Target, the alginate O-acetyltransferase AlgF from Deinococcus sp. KNUC1210: MNRSLPLLISLSLLTAAPVLAQDTLYQAAPPANAAFVRVVNAVEGAPLPVTLSGQPFDAALASREVSAYHVVPEGSPLLAVPPLKLSQPLKIEAGHFYTVALTGTRGKATLTVLGESTSPSVTQARVSFYNLGAGAASLLTSDGKVTLFKSLAPLSARSMNVNPVNVQLRVDQDTHTLTTLAVTRLQARQSYSVFVFGGASATATWVPSSTKP

Starting design, a 93-residue minibinder: DDDDDDFDFDLEPDPDDSPEDRRAKRILRRWVRAAIEVIAEDPNPRTRRNVRRQLRRLERALREGGLEAVDEPFEFLVMFMRYIGKVPADDED

Co-folded model of the target and the binder:
Amino acid sequence: MNRSLPLLISLSLLTAAPVLAQDTLYQAAPPANAAFVRVVNAVEGAPLPVTLSGQPFDAALASREVSAYHVVPEGSPLLAVPPLKLSQPLKIEAGHFYTVALTGTRGKATLTVLGESTSPSVTQARVSFYNLGAGAASLLTSDGKVTLFKSLAPLSARSMNVNPVNVQLRVDQDTHTLTTLAVTRLQARQSYSVFVFGGASATATWVPSSTKP
Amino acid sequence: DDDDDDFDFDLEPDPDDSPEDRRAKRILRRWVRAAIEVIAEDPNPRTRRNVRRQLRRLERALREGGLEAVDEPFEFLVMFMRYIGKVPADDED
Repeated sequence: MNRSLPLLISLSLLTAAPVLAQDTLYQAAPPANAAFVRVVNAVEGAPLPVTLSGQPFDAALASREVSAYHVVPEGSPLLAVPPLKLSQPLKIEAGHFYTVALTGTRGKATLTVLGESTSPSVTQARVSFYNLGAGAASLLTSDGKVTLFKSLAPLSARSMNVNPVNVQLRVDQDTHTLTTLAVTRLQARQSYSVFVFGGASATATWVPSSTKP
Repeated sequence: DDDDDDFDFDLEPDPDDSPEDRRAKRILRRWVRAAIEVIAEDPNPRTRRNVRRQLRRLERALREGGLEAVDEPFEFLVMFMRYIGKVPADDED
């Protein structure tokens, strides 16, 4: 019985194998036609679950949190935030990076796929600037002498190559400094993102690129 | 089918290369070599196939558009190689 249970389960395993165990085993062998996808939660309040094609993407994505990049097959997977009754098919092409922003309020939220306008060179770091706030924002050196991006509109993103260097950047909104970011050592072949968030206490953060198996 | 894959990257040093291009070629050669090792040695055929496809994308970009055209294909290769834990030993800034 207990001894016959393996026989019944083995027949069901061909059709009903535990998804988590098989997914864990297959995460070391990504799909042949894959892209990288991450989600940023710019909605205030409690953390939100995110699913992709009905599978967990992030169980509790906190406000102002950026997920790791997930490896996603190309196609039209459905990205969903069930507590907000929000879902949207994505258009995913292999070999690309996607950042999806969840913005608005809990009662009226939207999903927006943000593209970057440039790619890094082989010898430089890439700095990307994502404005999820309500007004235009600029990214510049903390001393104000070098502007990387000037007056980037809400719900947009830009990127540029920067030589490997120790740098301190700040984000200005309108004519005022919103946040002075921590000193960061930019390294070649690394991607760095600055996200601007609005709301009651507008702010900006560095986010290093990371991946989730 | 893996034995039929010959990559032809035009990454040999050229006396007329700028210092930046010389550095870019050196970096590209390092990562291409590591990726070829994955194609030859990784036990998982899906991983080998994925890396092969990415190398073909990079090769095509280099051939059709030169060093200025490789940025995204190269970034994807680097990120994927990091994801599978196959970073070249001498890749330090």

The site on the target comprised a largely nonpolar patch around Phe36 and Phe97, bordered by His96, Arg189 and the loops Ala28–Asn33 and Ser119–Thr123. The binder's third helix lay across this patch, flanked by its first and second helices. All structures here were modeled, and every binding effect is a prediction drawn from them.

## T47I and E92D

The T47I/E92D variant's predicted affinity for the target increased. In the binder's second helix, Thr47 had only grazed target Ala29 and Pro30, whereas Ile47 packed against Pro30. Binder loop residue 92 lost its marginal contact with target Arg189. A nonpolar side chain against a proline ring was a plausible source of the gain, although neither mutation was tested alone. This variant became the parent sequence.

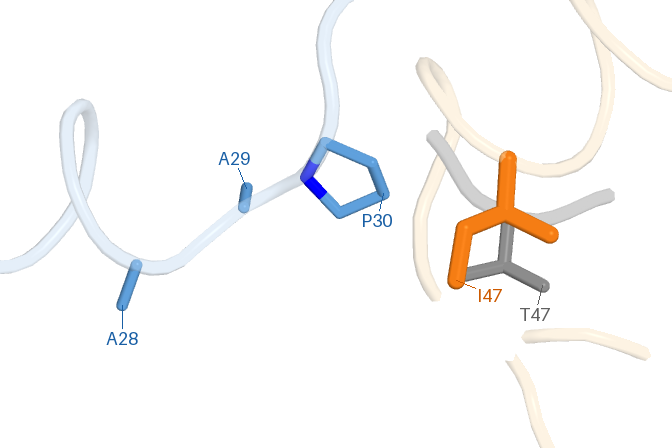
T47I beside target Ala28, Ala29 and Pro30, with the old side chain gray, the new one orange and target residues blue. Throughout, dashed lines are the polar contacts of just the one model drawn; a bond that most other predictions lack is treated as absent in the text.

## A34G and R82E

Carrying A34G and R82E, the binder was predicted to bind more strongly than the parent sequence. Binder position 34, in the first helix, made no lasting target contact either way. In the third helix, Arg82 had brushed target Arg189 and Gln190, while Glu82 stayed clear. Removing a positive charge near Arg189 may have helped, though binder Arg30 now lay close to it. Binder Arg53 also gained a salt bridge to target Glu74, and binder Asn50 a hydrogen bond to the backbone of target Ala34. Both mutations were carried forward.

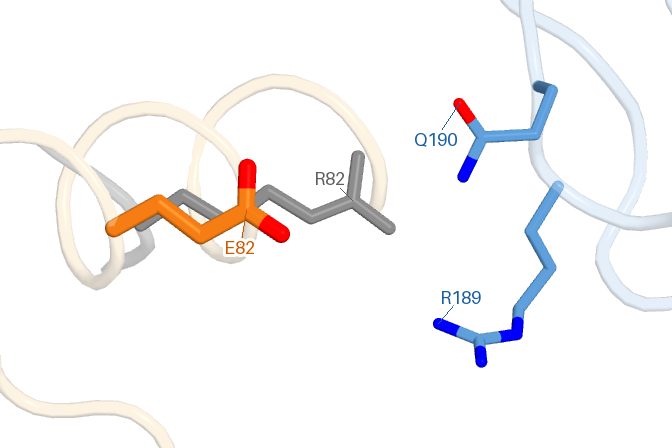
R82E with target Arg189 and Gln190.

## N44I and R53N

For N44I with R53N, computed binding was essentially flat. Binder loop residue 44 still only skimmed target Ala29. In the second helix, Asn53 gave up the salt bridge to target Glu74, but kept a hydrogen bond to target Asn33 and added one to the Ala32 backbone. New contacts from binder Arg46 to target Ala29–Pro31 may have offset the losses. The parent sequence was retained.

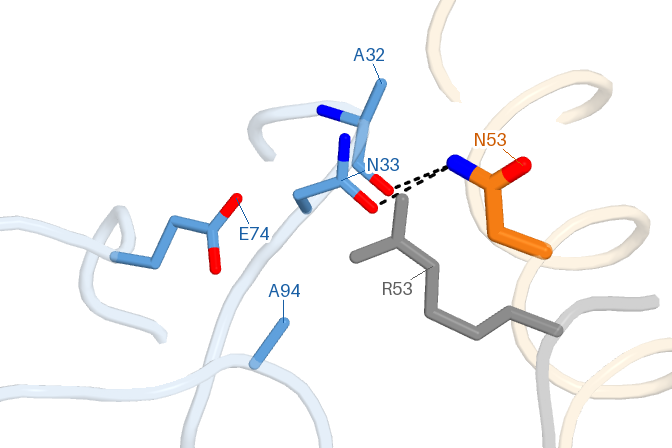
R53N with target Ala32, Asn33, Glu74 and Ala94.

## D71L

Under D71L, predicted binding was far worse. Asp71, in the binder's third helix, had rested against target Ser119, Pro120 and Ser121. Leucine lost Ser119, and neighboring binder Glu72 stopped packing against target His96 and Phe97. This serine-rich loop seemed to suit a small polar side chain better than a bulkier hydrocarbon.

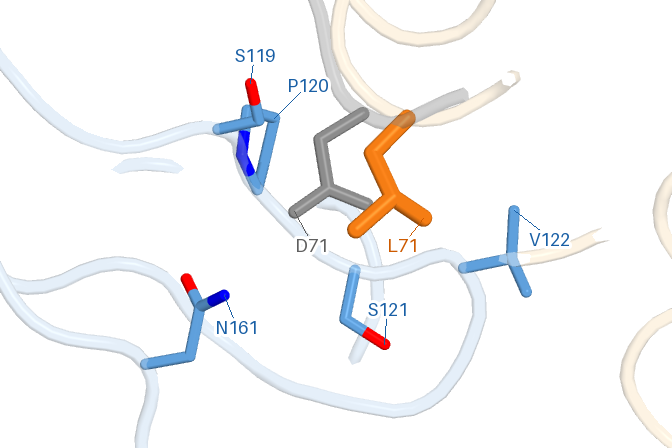
D71L with target Ser119–Val122 and Asn161.

## R46Q and F76N

The R46Q/F76N variant's modeled affinity fell sharply, and it could not be placed reliably on the target. Binder Arg46 had rested on target Ala32, while Phe76, in the third helix, had nestled between target Ala34–Phe36 and Gly95–Phe97. Replacing that ring with a small polar amide was the likelier cause, though the two effects were not separated.

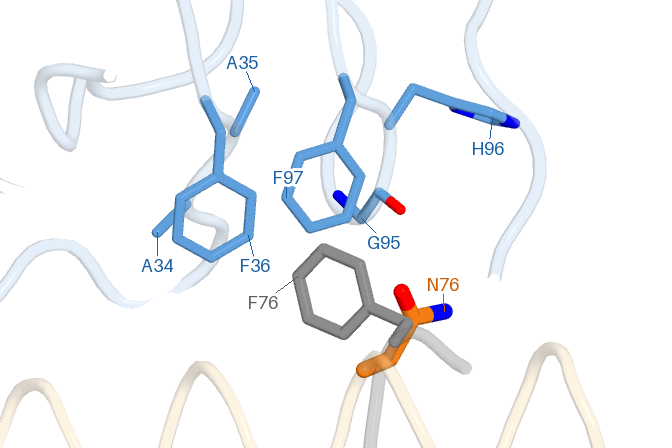
F76N with target Ala34–Phe36 and Gly95–Phe97.

## A24I and E75K

With A24I and E75K, the binder was expected to bind much more weakly than the parent sequence. In the first helix, Ile24 reached target Thr123 as well as Val122, but binder Leu28 lost Val122. In the third, Lys75 kept target Phe97 and Pro120 but lost Ser119. Crowding at Val122 or charge reversal near the target's arginines could have been responsible.

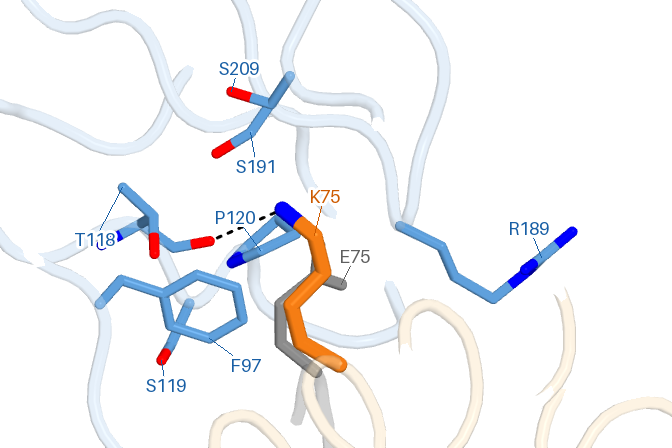
E75K with target Phe97, Ser119, Pro120 and Arg189.

## E72G

For E72G, predicted binding was down. Glu72, in the binder's third helix, had hydrogen-bonded to target His96 and packed against His96, Phe97 and Ser119. Glycine kept only a glancing contact with Ser119, and it also tends to loosen helices. New bonds from binder Glu75 to target Ser119 and Arg126 apparently did not compensate.

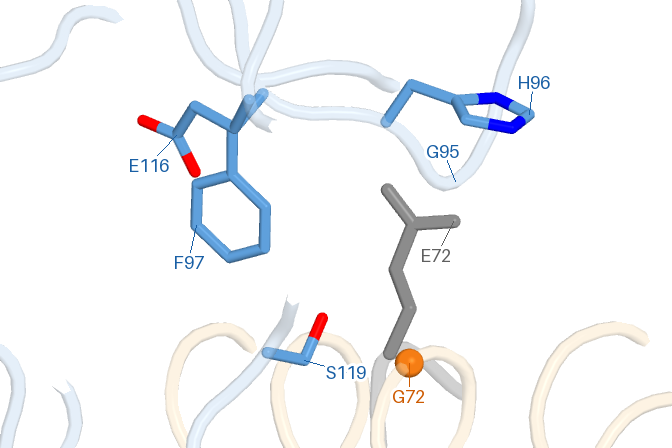
E72G with target Gly95–Phe97, Glu116 and Ser119.

## E72Q and F74Y

Under E72Q and F74Y, modeled binding was much poorer. Binder Gln72 bonded to the backbone of target Gly95 and no longer engaged His96. Tyr74, also in the third helix, packed against target Val122 and Arg189 as phenylalanine had. The contacts thus pointed toward the lost carboxylate, without excluding a cost from the added hydroxyl.

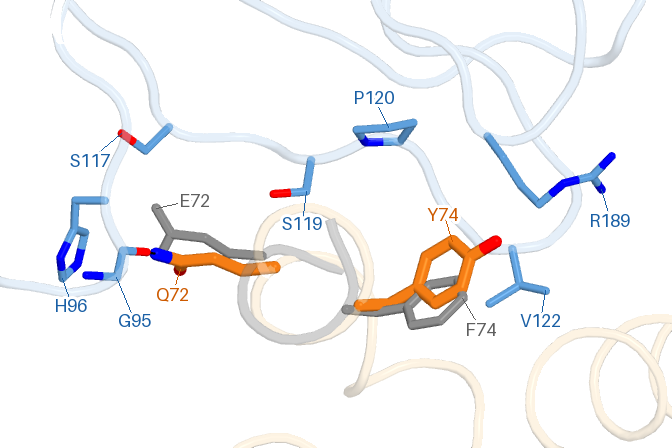
E72Q and F74Y with target Gly95, His96, Val122 and Arg189.

## E72D and F80R

The E72D/F80R variant's predicted affinity decreased greatly, and no dependable bound arrangement emerged. Phe80, in the binder's third helix, had covered target Pro30 and Phe36, a nonpolar surface ill suited to a charge. Shortening binder residue 72 might also have put target His96 out of reach.

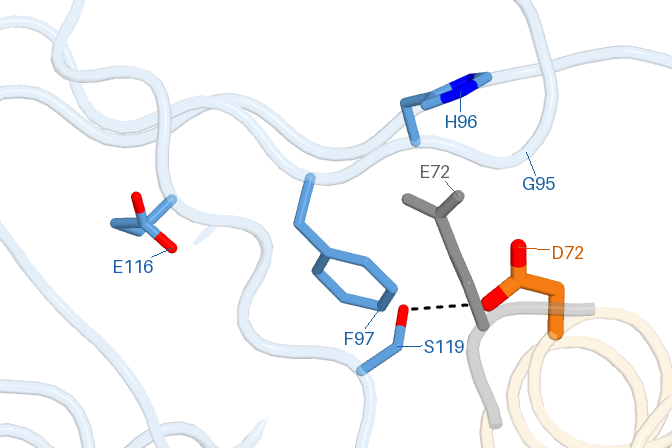
E72D with target Gly95–Phe97, Glu116 and Ser119.

## N44T and E72D

Pairing N44T with E72D gave a binder predicted to bind far more weakly than the parent sequence. Binder Thr44 remained at the fringe, by target Ala29. Binder Asp72 bonded to target Ser119 instead of His96, and the binder shifted on the target. This suggested that glutamate's length mattered as well as its charge, although N44T could have contributed.

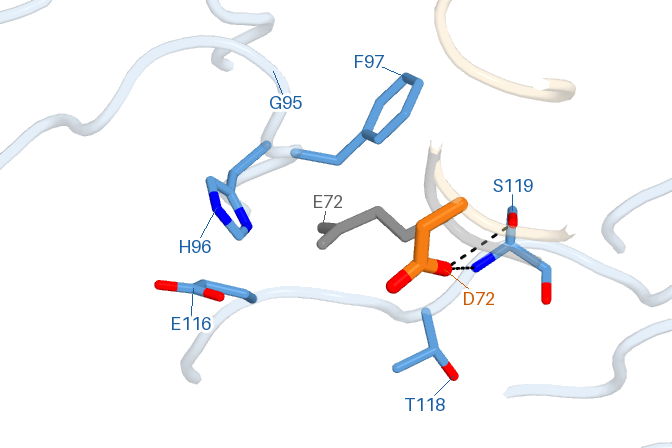
E72D with target His96, Phe97, Thr118 and Ser119.

## F74S and F76Y

For F74S with F76Y, computed binding was steeply down. Binder Ser74 lost target Arg189 and scarcely reached Val122. Binder Tyr76 gained a hydrogen bond to the backbone of target Ala34 but no longer packed against Ala35 or His96, and binder Asn50 lost its bonds to the target's Pro31 and Ala32 backbone. Either the missing ring or the added hydroxyl could have unseated the binder.

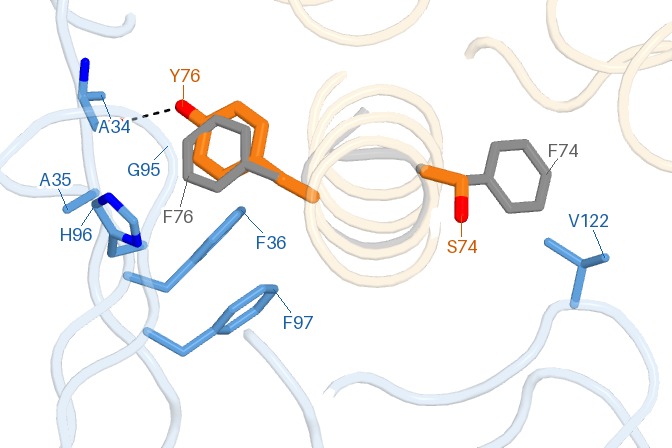
F76Y and F74S with target Ala34–Phe36, Gly95–Phe97 and Val122.

## F80Q

Under F80Q, predicted binding was far worse, and the model left the binder's placement uncertain. This mutation isolated the binder ring that had covered target Pro30 and Phe36. A neutral polar replacement sufficed for a large loss, suggesting that this surface needed hydrophobic cover, as the arginine variant had also implied.

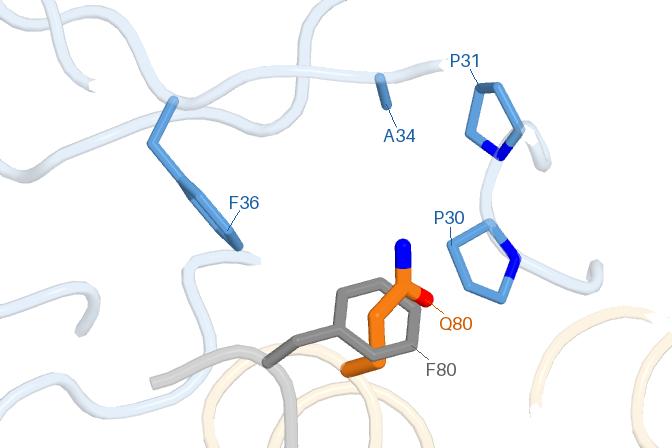
F80Q with target Pro30, Pro31, Ala34 and Phe36.

## D71E and E72G

The D71E/E72G variant's expected affinity dropped markedly. Binder Glu71 retained its contacts with target Ser119–Ser121, while Gly72 again lost target His96 and Phe97. The loss exceeded that of E72G alone, suggesting that a longer side chain at 71 carried its own cost, which its contacts did not explain.

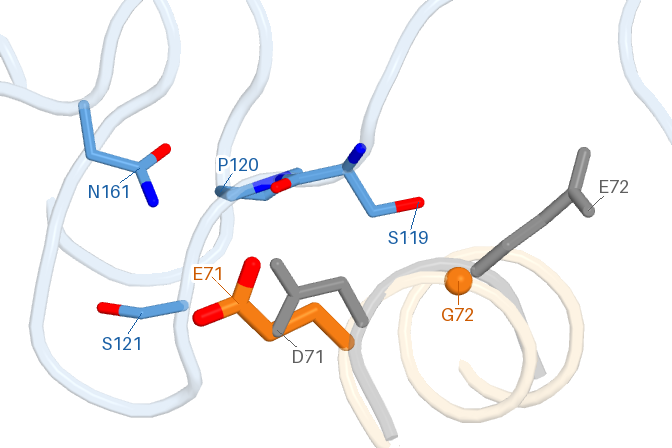
D71E and E72G with target Ser119–Ser121 and Asn161, the old binder superimposed on the new pose.

## E72Y

With E72Y, the binder was modeled as binding much more weakly than the parent sequence. Tyrosine packed against target His96 and Ser119 and bonded to the Phe97 backbone, but made no hydrogen bond to His96. Every modeled replacement of binder Glu72 had lost that bond, and aromatic bulk appeared to be no substitute.

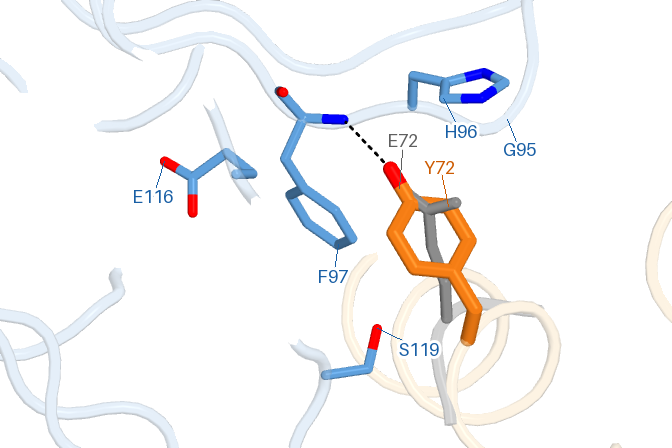
E72Y with target Gly95–Phe97, Glu116 and Ser119.

## I27E and V70A

For I27E with V70A, predicted binding was down. Ile27, in the binder's first helix, had packed against target Val122 and Arg189. Glutamate held neither, despite its opposite charge to the arginine. In the third helix, Ala70 lost a slight contact with Val122. Both mutations removed nonpolar cover from that valine, which probably contributed.

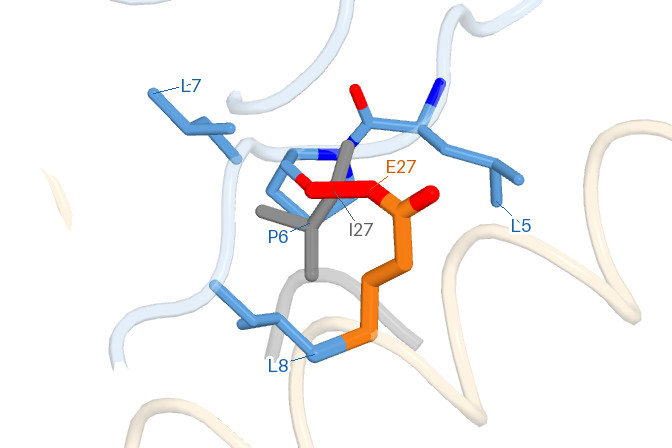
I27E with target Leu5–Leu8, the old binder superimposed on the new pose.

## N44D

Under N44D, predicted binding was better. Like asparagine, the aspartate in this binder loop only grazed target Ala29, while binder Arg53 gained packing against target Ala94. These contacts offered little explanation, though aspartate might have steadied the start of the second helix. The mutation was kept.

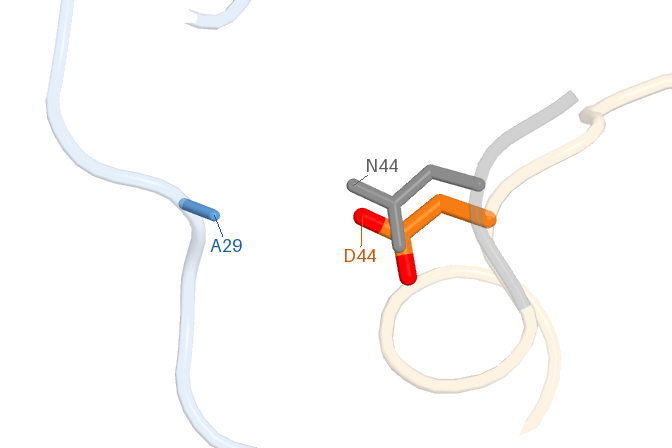
N44D with target Ala29.

## The resulting design

The best design carried A34G, N44D, T47I, R82E and E92D. It was predicted to bind far better than the starting design, with a confidently modeled interface.

Its sequence: DDDDDDFDFDLEPDPDDSPEDRRAKRILRRWVRGAIEVIAEDPDPRIRRNVRRQLRRLERALREGGLEAVDEPFEFLVMFMEYIGKVPADDDD

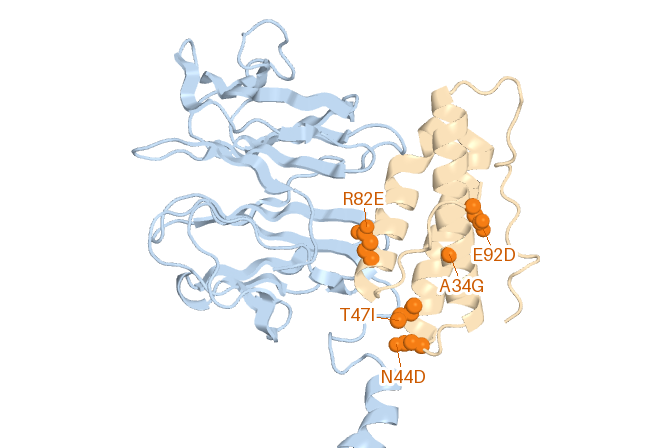
The final complex, with the target pale blue, the binder pale orange and side chains that differ from the start as orange spheres.

The predictions favored a nonpolar center on the binder's third helix: Phe76 between target Ala34–Phe36 and Gly95–Phe97, and Phe80 over target Pro30 and Phe36. Binder Met79 and Tyr83 extended this surface but were never varied. The favored designs also placed binder Ile47 against target Pro30, and binder Ala24, Ile27 and Phe74 around target Val122, although mutations at these positions came only in pairs.

At the rim, the predictions favored precise polar fits: binder Glu72 reaching target His96, and a short Asp71 with Glu75 beside the Ser119 loop. Binder Asn50 and Arg53 bonded to the target's Pro31–Ala34 stretch, with asparagine at 53 tolerated alongside N44I, and aspartate was preferred at binder position 44. The changes to avoid were polar replacements of the central phenylalanines, longer side chains at 71, any tested substitution of Glu72 and, less certainly, added positive charge near target Arg189.